# Reading a nanobody interface on dTTP/UTP pyrophosphatase

An arginine, the first of three in a row on one helix, was the most distinctive residue of this site. It belonged to the target, a dTTP/UTP pyrophosphatase from Oscillospiraceae, and the binder was a 122-residue nanobody. Every structure and binding outcome below came from computation rather than experiment.

Target sequence: MELILASGSPRRRQLLELYIKDFTVCASDFDEKAVQADTPEQLVEALARGKCLAVAGDHPDCLVVGSDTVVEVDGQVLGKPQDAEDAKRMLRALSGRTHAVHTGVCVSGGGRTESFVDSCKVRFFPLDEEEIERYTATAEPYDKAGAYAIQGRAALWLDRLEGDYYTIMGLPISRTARLIASFLAEKGGKR

Starting nanobody: QVQLQESGGGLVQAGGSLRLSCAASGTTDNIDRTGWYRQAPGKERELVASISGEGDIYYADSVKGRFTISRDNAKNTVYLQMNSLKPEDTAVYYCAVLAVLNVLKGEQEEYWGQGTQVTVSS

In silico complex, binder last:
């Protein structure tokens, strides 16, 4: 069964390559803005399922993996910033506090669809306004939930994390690999 | 290694339109985000618009509603449609990409085009 990653993120592609190299990438035009949910966890799982199933519909004989990531502080989701002022607002909301990063994963194939959410707590030091200004003047924040990438310059802001570092990067690869392996091992089971 | 070729610049009257193109070649699979920057004489370079491989879009406040960024994946080309141009839009426009070289090591690289001149006459 051929494996497809339903994501245009080079980060997710490279993370999946830790487990398996023989797959293709196929991002969908799934309308993420149409998704509604009551909690950040439900939202990110619905987004991961939507991306996954949109590609799976065009590839019925393939195993498809989709994923999505959100940042949450005080119950509010900090999606991807729409402009520089939105990015600054997000970074100020994260400054000196603990926030959560939630990544949803969905796997679909052989008539079976399963998904999960993995969450990581991230604590930042207080952030200087000059560093916020400098960081938001680059292109880096604008395709990242919460306006930051932990593996880049924002590593200098990290006080402590609790959970799976790879969830912050956009794909909890250890749990994702186990889920994919369960699909590959199935020999006639339903779902 | 990514190479970028910009085109579409030129002279246009205020209120007019131009479409810039940025064609990428080389190892384009690692591109995380493509951005258009501009630099007017005596000013610092500023990010005008950007688009990711997953379709996430940013616009600077000064161009919202007038500029549209889009991507043609089959051609590895990103476009900037510039409408309702004003003399203050006059600048050299640069295409740049942010490439993720190694996610595990946090290695990223920026690649820049040579720039294309946009001049808006009043």
């Amino acid at each position: 069964m051929e494996l497809i990653l339903a994501s245009g993120s080079p980060r997710r592609r490279q993370l999946l390559e830790l487990y398996i190299k023989d797959f293709t990438v196929c991002a969908s035009d799934f309308d993420e803005k149409a998704v509604q949910a009551d909690t950040p966890e439900q939202l990110v799982e619905a987004l991961a399922r939507g991306k996954c199933l949109a590609v799976a519909g065009d590839h019925p004989d393939c195993l498809v993996v989709g994923s999505d990531t959100v940042v949450e502080v005080d119950g509010q989701v900090l999606g991807k910033p729409q402009d520089a002022e939105d990015a600054k607002r997000m970074l100020r909301a994260l400054s000196g506090r603990t926030h959560a990063v939630h990544t949803g994963v969905c796997v679909s194939g052989g008539g079976r669809t399963e998904s999960f959410v993995d969450s990581c707590k991230v604590r930042f030091f207080p952030l200087d306004e000059e560093e916020i200004e400098r960081y938001t003047a680059t292109a880096e924040p604008y395709d990242k939930a919460g306006a930051y990438a932990i593996q880049g310059r924002a590593a200098l802001w990290l006080d402590r994390l609790e959970g799976d570092y790879y969830t912050i990067m956009g794909l909890p690869i250890s749990r994702t690999a186990r889920l994919i392996a369960s699909f590959l091992a199935e020999k006639g089971g339903k779902r | 290694q990514v190479q970028l070729q910009e085109s579409g610049g030129g002279l246009v009257q205020a209120g007019g339109s131009l479409r810039l193109s940025c064609a990428a070649s080389g190892t384009t699979d690692n591109i995380d985000r493509t951005g258009w920057y501009r630099q007017a004489p005596g000013k610092e370079r500023e990010l005008v618009a950007s688009i990711s491989g997953e379709g996430d879009i940013y616009y600077a406040d000064s161009v919202k509603g007038r500029f549209t960024i889009s991507r043609d994946n089959a051609k590895n080309t990103v476009y900037l449609q510039m409408n309702s141009l004003k003399p203050e839009d006059t600048a050299v426009y640069y295409c740049a990409v942010l490439a993720v070289l190694n996610v595990l090591k946090g290695e990223q690289e920026e690649y820049w085009g040579q720039g294309t001149q946009v001049t808006v006459s009043s």

Numbering runs sequentially along each chain, without an antibody scheme. The arginine, target Arg11, lay between the binder's CDR1 and CDR3 loops, while CDR2 reached the target's Ser7–Ser9 loop, Lys80 and Asp143. Each mutant was made from, and compared with, the best design so far, called the baseline.

## Tyr58→Leu

Tyr58→Leu in the binder was expected to leave affinity intact. The CDR2 tyrosine had packed against target Asp83 and Tyr142, whereas leucine lay against Gln82. Binder Asp32 also lost its salt bridge to target Lys144. These contacts seemed dispensable here, but the starting design remained the baseline.

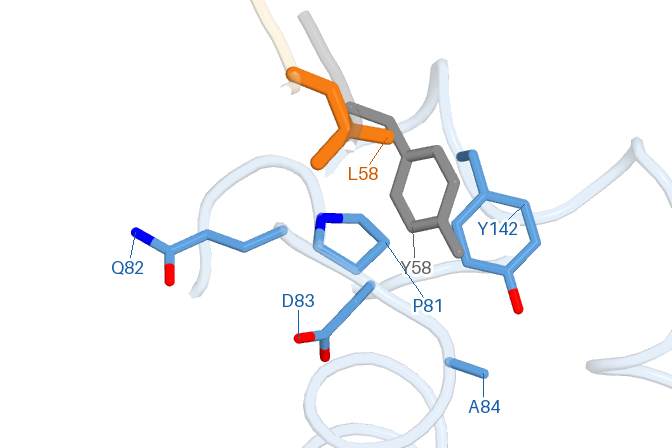
Tyr58→Leu near target Gln82, Asp83 and Tyr142, with the old side chain gray, the new one orange and target residues blue. Each close-up shows one of several predicted models, with close polar atoms joined by dashes; only those that persist from model to model count as bonds in the text.

## Glu54→Gln

The predicted effect of Glu54→Gln on binding was unfavorable. In CDR2, glutamate had hydrogen-bonded to target Ser7 and the backbone of Gly8 and Ser9, and formed salt bridges with Arg12 and Lys51. Glutamine kept only the packing on Gly8. The shapes are similar, so this patch probably preferred a charged hydrogen-bond acceptor. Glu54 stayed.

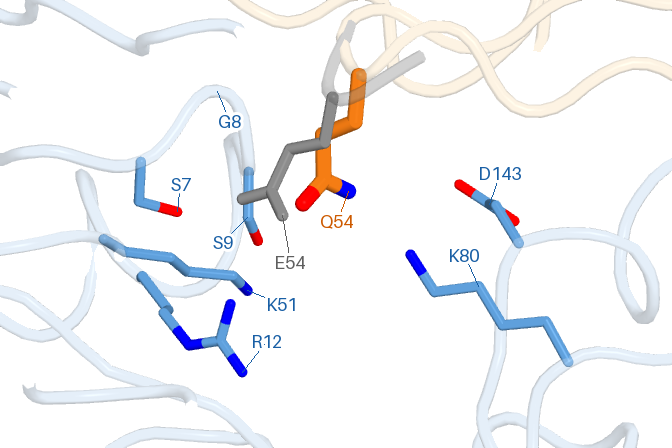
Glu54→Gln beside target Ser7, Gly8, Ser9, Arg12 and Lys51.

## Leu101→Trp

For Leu101→Trp, the computation gave much weaker binding. This CDR3 leucine had only grazed target Gln14. Tryptophan added a backbone hydrogen bond there and packed on Gln151 and Met169, but binder Asn30, Asp32 and Glu54 each lost a contact. The bulky ring may have shifted the whole nanobody, and it was discarded.

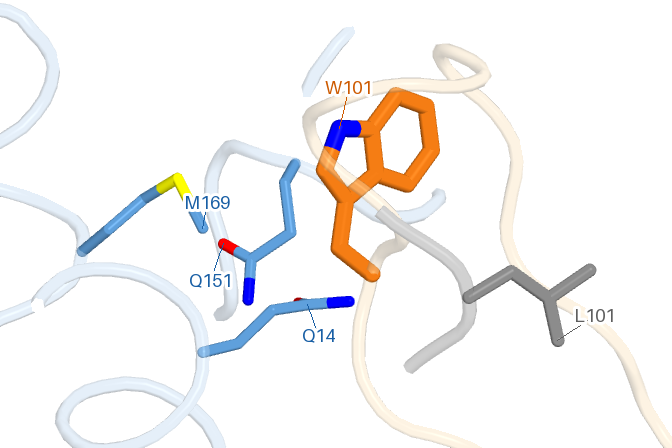
Leu101→Trp near target Gln14, Gln151 and Met169, with the old binder laid onto the new pose.

## Arg33→Ile/Leu98→Lys

With Arg33→Ile/Leu98→Lys in place, the binder matched the baseline in predicted binding. In CDR1, isoleucine gave up arginine's salt bridge to target Asp143 and its hydrogen bond to the Tyr142 backbone, packing on Ala139, Glu140 and Asp143. In CDR3, lysine turned a marginal contact with Glu140 into a salt bridge. Gains and losses may have cancelled, and neither change was kept.

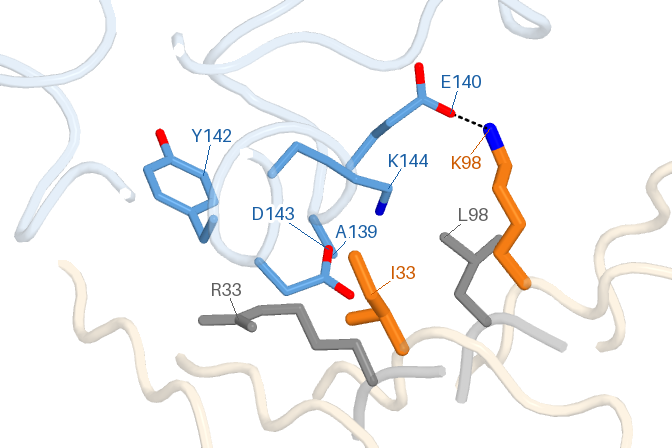
Arg33→Ile/Leu98→Lys beside target Ala139, Glu140, Tyr142 and Asp143.

## Tyr58→Phe/Val100→Ile

Tyr58→Phe/Val100→Ile was expected to preserve affinity. Phenylalanine left target Asp83 and Tyr142 and scarcely reached Gln82. In CDR3, isoleucine reproduced valine's packing on Pro10 and Arg11 and its backbone hydrogen bond to Gln14, so the extra carbon found no new partner. The baseline stood.

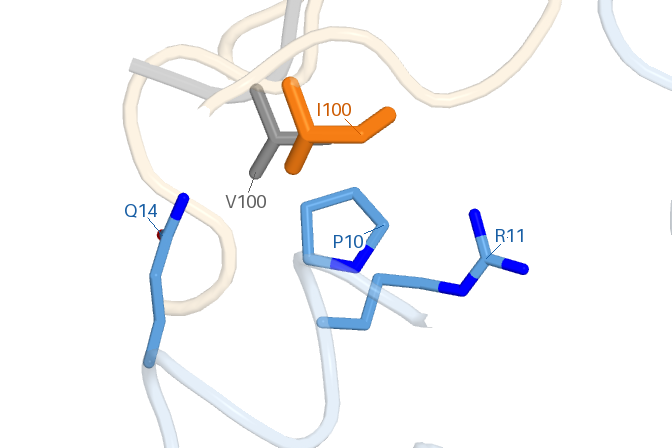
Val100→Ile against target Pro10, Arg11 and Gln14.

## Arg33→Tyr

Arg33→Tyr had a favorable predicted effect on binding. Tyrosine surrendered arginine's bonds to target Tyr142 and Asp143 and lay on Ala139 and Glu140. Elsewhere, binder Asp29 gained a salt bridge to target Arg13, and binder Val103 a backbone hydrogen bond to Gln151. The ring may have seated the nanobody better across the site. This mutant became the baseline.

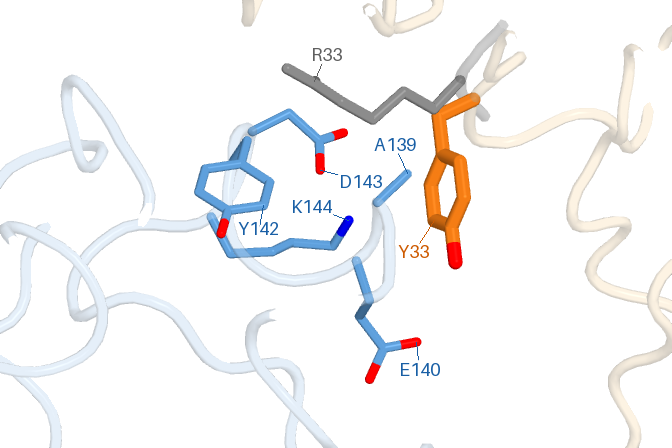
Arg33→Tyr beside target Ala139, Glu140, Tyr142 and Asp143.

## Tyr58→Ile

Computed binding was weaker for Tyr58→Ile. Like leucine earlier, isoleucine traded target Asp83 and Tyr142 for Gln82. This time binder Tyr33 also lost its packing on Glu140, and framework Leu47 its packing on Ala139. Either isoleucine's branching near the backbone or the altered baseline could explain the difference. Tyr58 was retained.

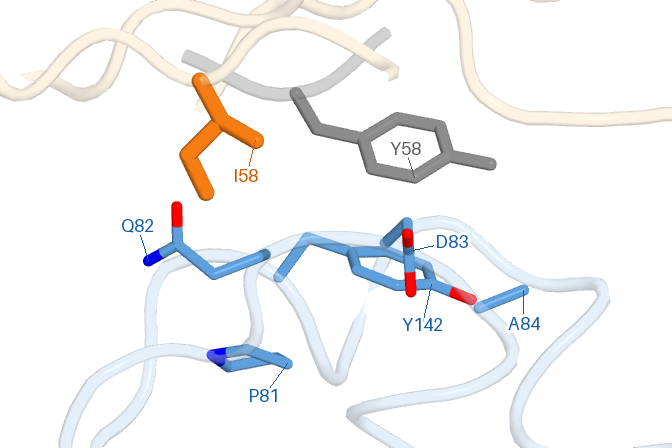
Tyr58→Ile near target Gln82, Asp83 and Tyr142.

## Tyr33→Thr

Carrying Tyr33→Thr, the binder was predicted to underperform the baseline. Threonine hydrogen-bonded to target Asp143 but no longer packed on Ala139 and Glu140. The links to Arg13 and Gln151 that had arrived with tyrosine also vanished. A small polar side chain apparently could not replace the ring, so Tyr33 stayed.

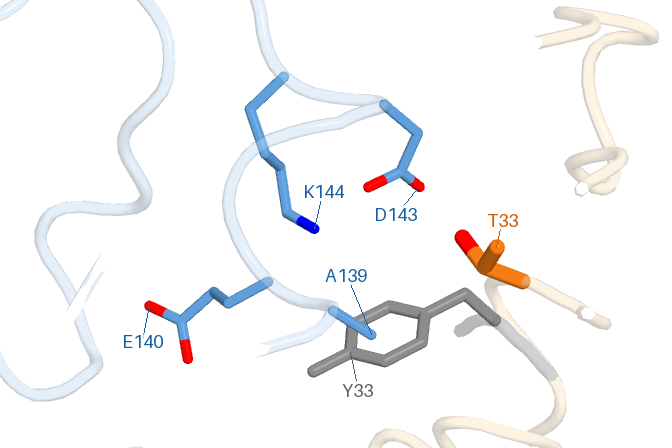
Tyr33→Thr near target Ala139, Glu140 and Asp143.

## Asp29→Leu

Asp29→Leu was expected to lower affinity. The CDR1 aspartate had packed on target Arg13 and paired with its charge, while leucine only brushed Pro10 and Arg13. With no other contacts changing, the lost pairing was the likely cause. Asp29 was kept.

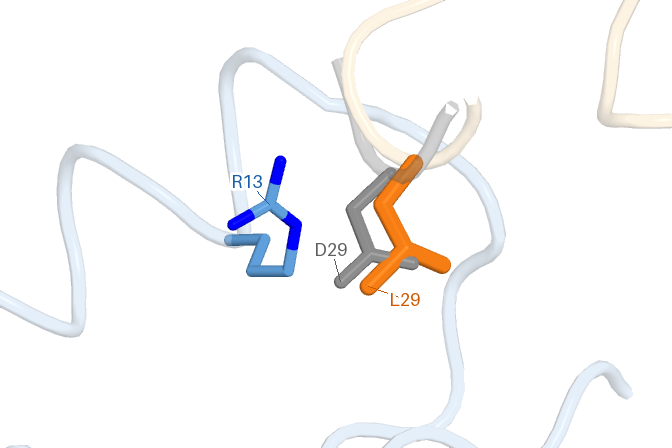
Asp29→Leu beside target Arg13.

## Gly53→Gln/Leu101→Glu

The modelled effect of Gly53→Gln/Leu101→Glu on binding was favorable. Before and after, CDR2 position 53 merely skimmed target Gly8, and position 101 skimmed Gln14. Binder Gln108 gained a hydrogen bond to target Arg11, while binder Glu54 lost its salt bridge to Lys51. These contacts did not clearly explain the gain, and neither change could be credited alone. Both entered the baseline.

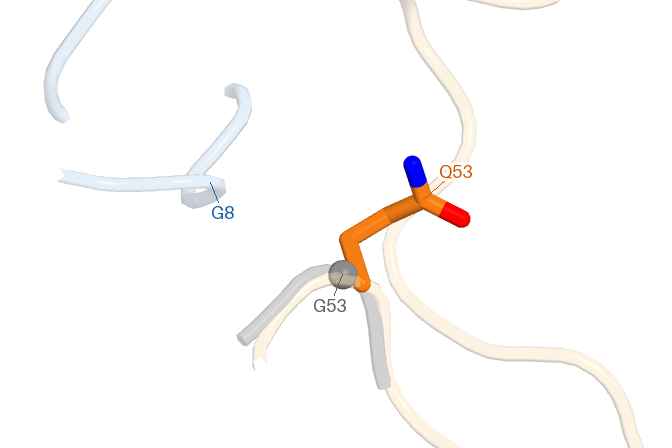
Gly53→Gln next to target Gly8.

## Gln108→Tyr

Gln108→Tyr gave weaker computed binding. This CDR3 change replaced the hydrogen bond to target Arg11 with packing on Gln151. Binder Val103 lost its own bond to Gln151, and framework Tyr37 its bond to the Ala139 backbone. The ring probably crowded a spot better suited to a slim amide, and it was dropped.

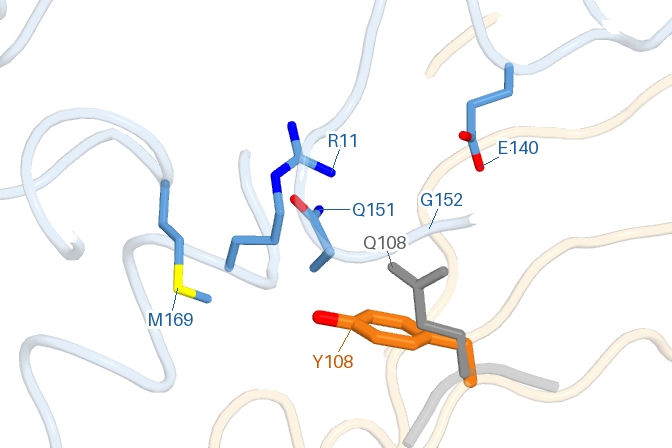
Gln108→Tyr among target Arg11, Glu140 and Gln151.

## Asp56→Asn/Leu104→Met

With Asp56→Asn/Leu104→Met, the binder was predicted to equal the baseline. In CDR2, asparagine exchanged a salt bridge to target Lys80 for a hydrogen bond, kept the packing on Lys80 and Asp143, and removed a like-charge approach to Asp143. Lost attraction and relieved repulsion may have balanced. In CDR3, methionine kept leucine's contact with Leu18 and added Tyr166. Neither change was adopted.

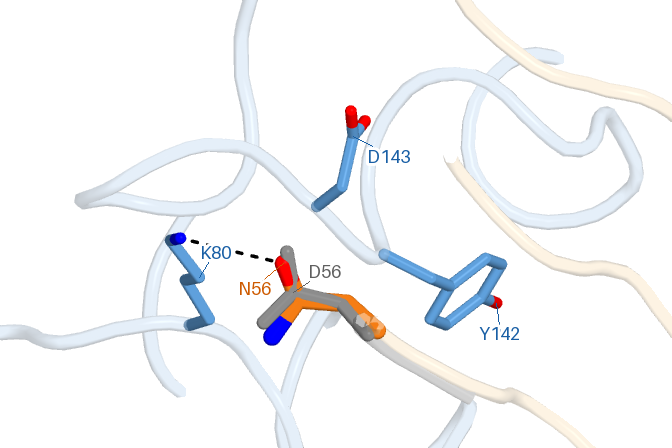
Asp56→Asn beside target Lys80 and Asp143.

## Asp32→Glu/Ser50→Trp

Asp32→Glu/Ser50→Trp was expected to lower affinity sharply. In CDR1, glutamate kept the salt bridge to target Arg11 but lost the one to Lys144. In CDR2, tryptophan made only glancing contact with Tyr142, much as serine had. Binder Tyr33 came off Ala139 and Glu140, and Tyr37 lost its bond to Ala139, suggesting that added bulk had displaced this face. The pair was discarded.

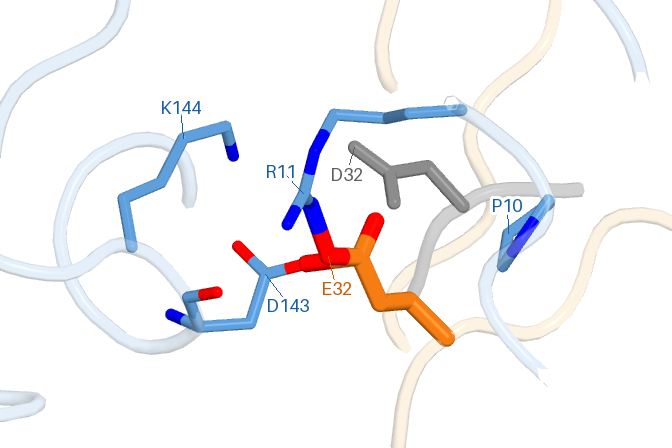
Asp32→Glu near target Pro10, Arg11, Asp143 and Lys144.

## Tyr33→Phe/Glu54→Arg

The predicted effect of Tyr33→Phe/Glu54→Arg was strongly unfavorable. The model could not place this mutant reliably, so its contacts were unknown. Arginine would have brought positive charge to where glutamate had paired with target Arg12, a plausible repulsion, but the two changes could not be separated. The baseline was unchanged.

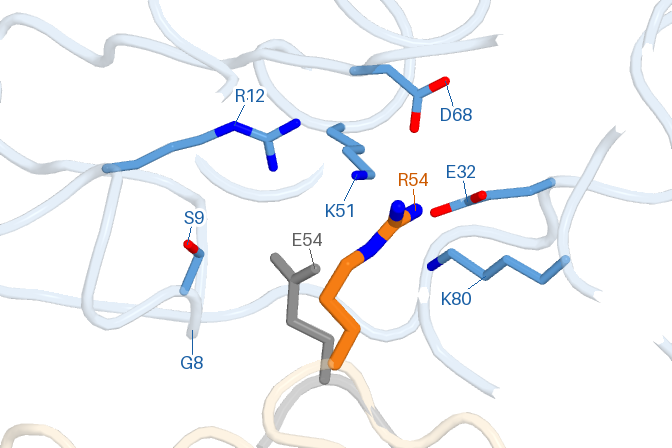
Glu54→Arg near target Gly8, Arg12 and Lys51, with the mutant laid onto the earlier design's pose.

## Tyr33→Phe

For Tyr33→Phe alone, computed binding was much weaker, so this change could have accounted for the preceding result. Phenylalanine still packed on target Ala139 but not Glu140, and binder Tyr37 and Val103 lost their bonds to Ala139 and Gln151. The hydroxyl evidently mattered, though it had shown no hydrogen bond to the target, and the contacts did not fully explain so large a loss. Tyr33 remained.

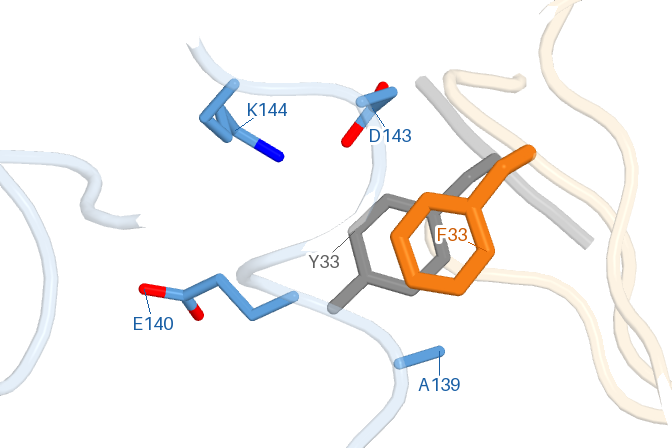
Tyr33→Phe beside target Ala139 and Glu140.

## Asp32→Glu

With only Asp32→Glu in place, the binder was predicted to outperform the baseline. Like aspartate, glutamate packed on target Pro10, bridged Arg11 and Lys144, and sat near Asp143. The contacts offered no explanation, although a longer side chain might have reached both positive charges more comfortably. The result also implicated Trp50, alone or in combination, in the earlier loss. Glu32 joined the baseline.

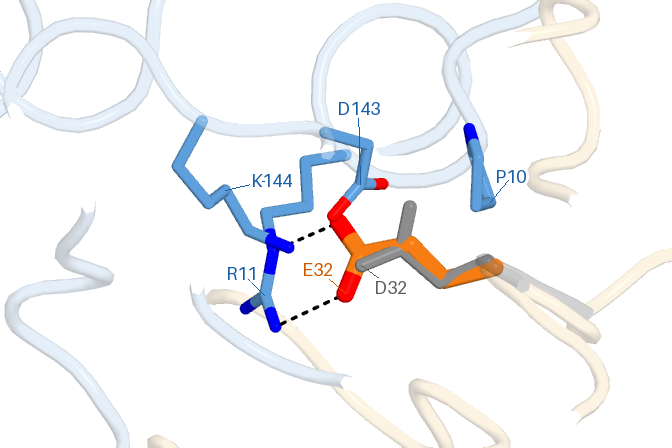
Asp32→Glu among target Pro10, Arg11, Asp143 and Lys144.

## Glu54→Pro/Gln108→Glu

Glu54→Pro/Gln108→Glu was expected to reduce affinity. Proline, which has no polar side-chain group, lost the hydrogen bonds to target Ser7 and Gly8, although binder Gln53 gained one to the Ser9 backbone. Glu108 formed a salt bridge with Arg11 but also approached the negative Glu140. Either change could have been responsible, and neither was kept.

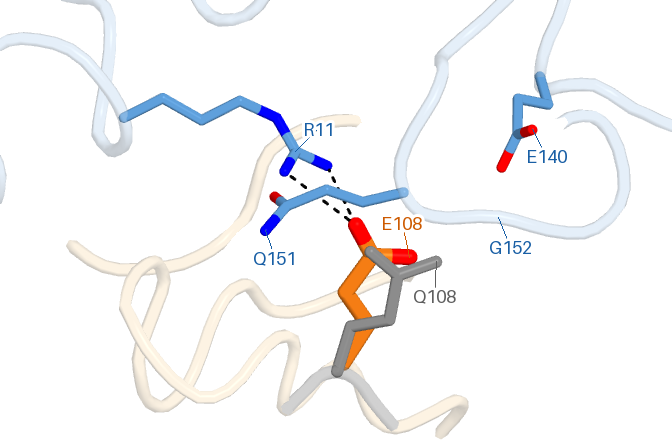
Gln108→Glu near target Arg11 and Glu140.

## Asp56→Gly/Val103→Gln

Asp56→Gly/Val103→Gln had a strongly unfavorable predicted effect. Glycine lost the salt bridge to target Lys80 and the packing on Lys80 and Asp143. In CDR3, glutamine kept valine's packing partners and hydrogen-bonded to Arg11 and Gln151, but lost the backbone bond to Gln151 and placed an amide against nonpolar Leu15 and Met169. Both the missing side chain and the polarity mismatch were plausible costs. The pair was rejected.

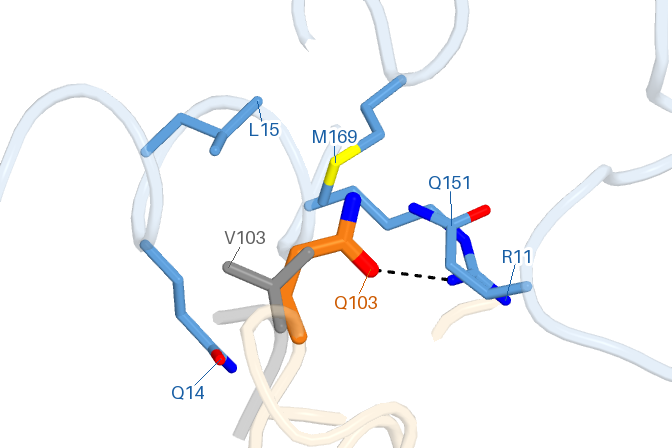
Val103→Gln among target Arg11, Gln14, Leu15, Gln151 and Met169.

## The resulting design

The best design carried Asp32→Glu/Arg33→Tyr/Gly53→Gln/Leu101→Glu. It was predicted to bind far better than the start, with a confidently modelled interface.

Final nanobody: QVQLQESGGGLVQAGGSLRLSCAASGTTDNIEYTGWYRQAPGKERELVASISQEGDIYYADSVKGRFTISRDNAKNTVYLQMNSLKPEDTAVYYCAVLAVENVLKGEQEEYWGQGTQVTVSS

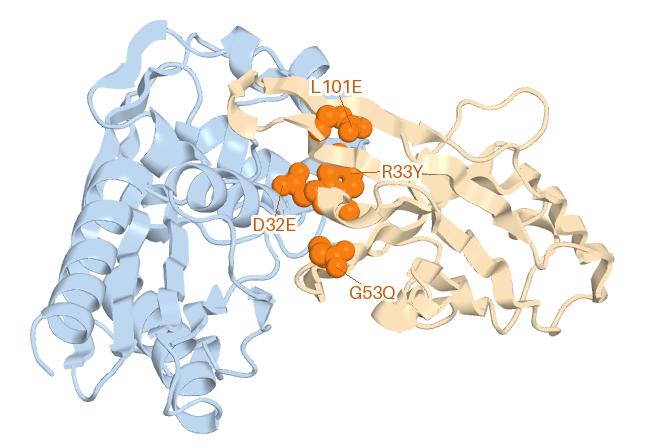
The final complex, with the target pale blue, the binder pale orange and side chains that differ from the start as orange spheres.

## What this target wants from a binder

The predictions favored acidic binder residues along the target's basic stretch: glutamate at 32 for Arg11 and Lys144, glutamate at 54 for the Ser7–Ser9 loop, and aspartate at 29 near Arg13. In the final model, Glu54 and Asp29 made hydrogen bonds rather than salt bridges, so charge pairing was probably only part of their role.

On target Ala139 and Glu140, the predictions specifically favored tyrosine at binder position 33, with framework Tyr37 and Leu47 alongside. In CDR3, the best design used compact nonpolar Val100 and Val103 against Arg11, Val103 also against Leu15 and Met169, and Gln108 as a hydrogen-bond partner for Arg11. Position 56 engaged Lys80 as aspartate or, in a paired change, asparagine, while tyrosine was the safest choice at 58.

The predictions argued against large aromatics at binder positions 50, 101 and 108, against threonine or phenylalanine at 33, and against removing the acid at 29 or 54. New local contacts often failed to help when contacts elsewhere on the interface were lost.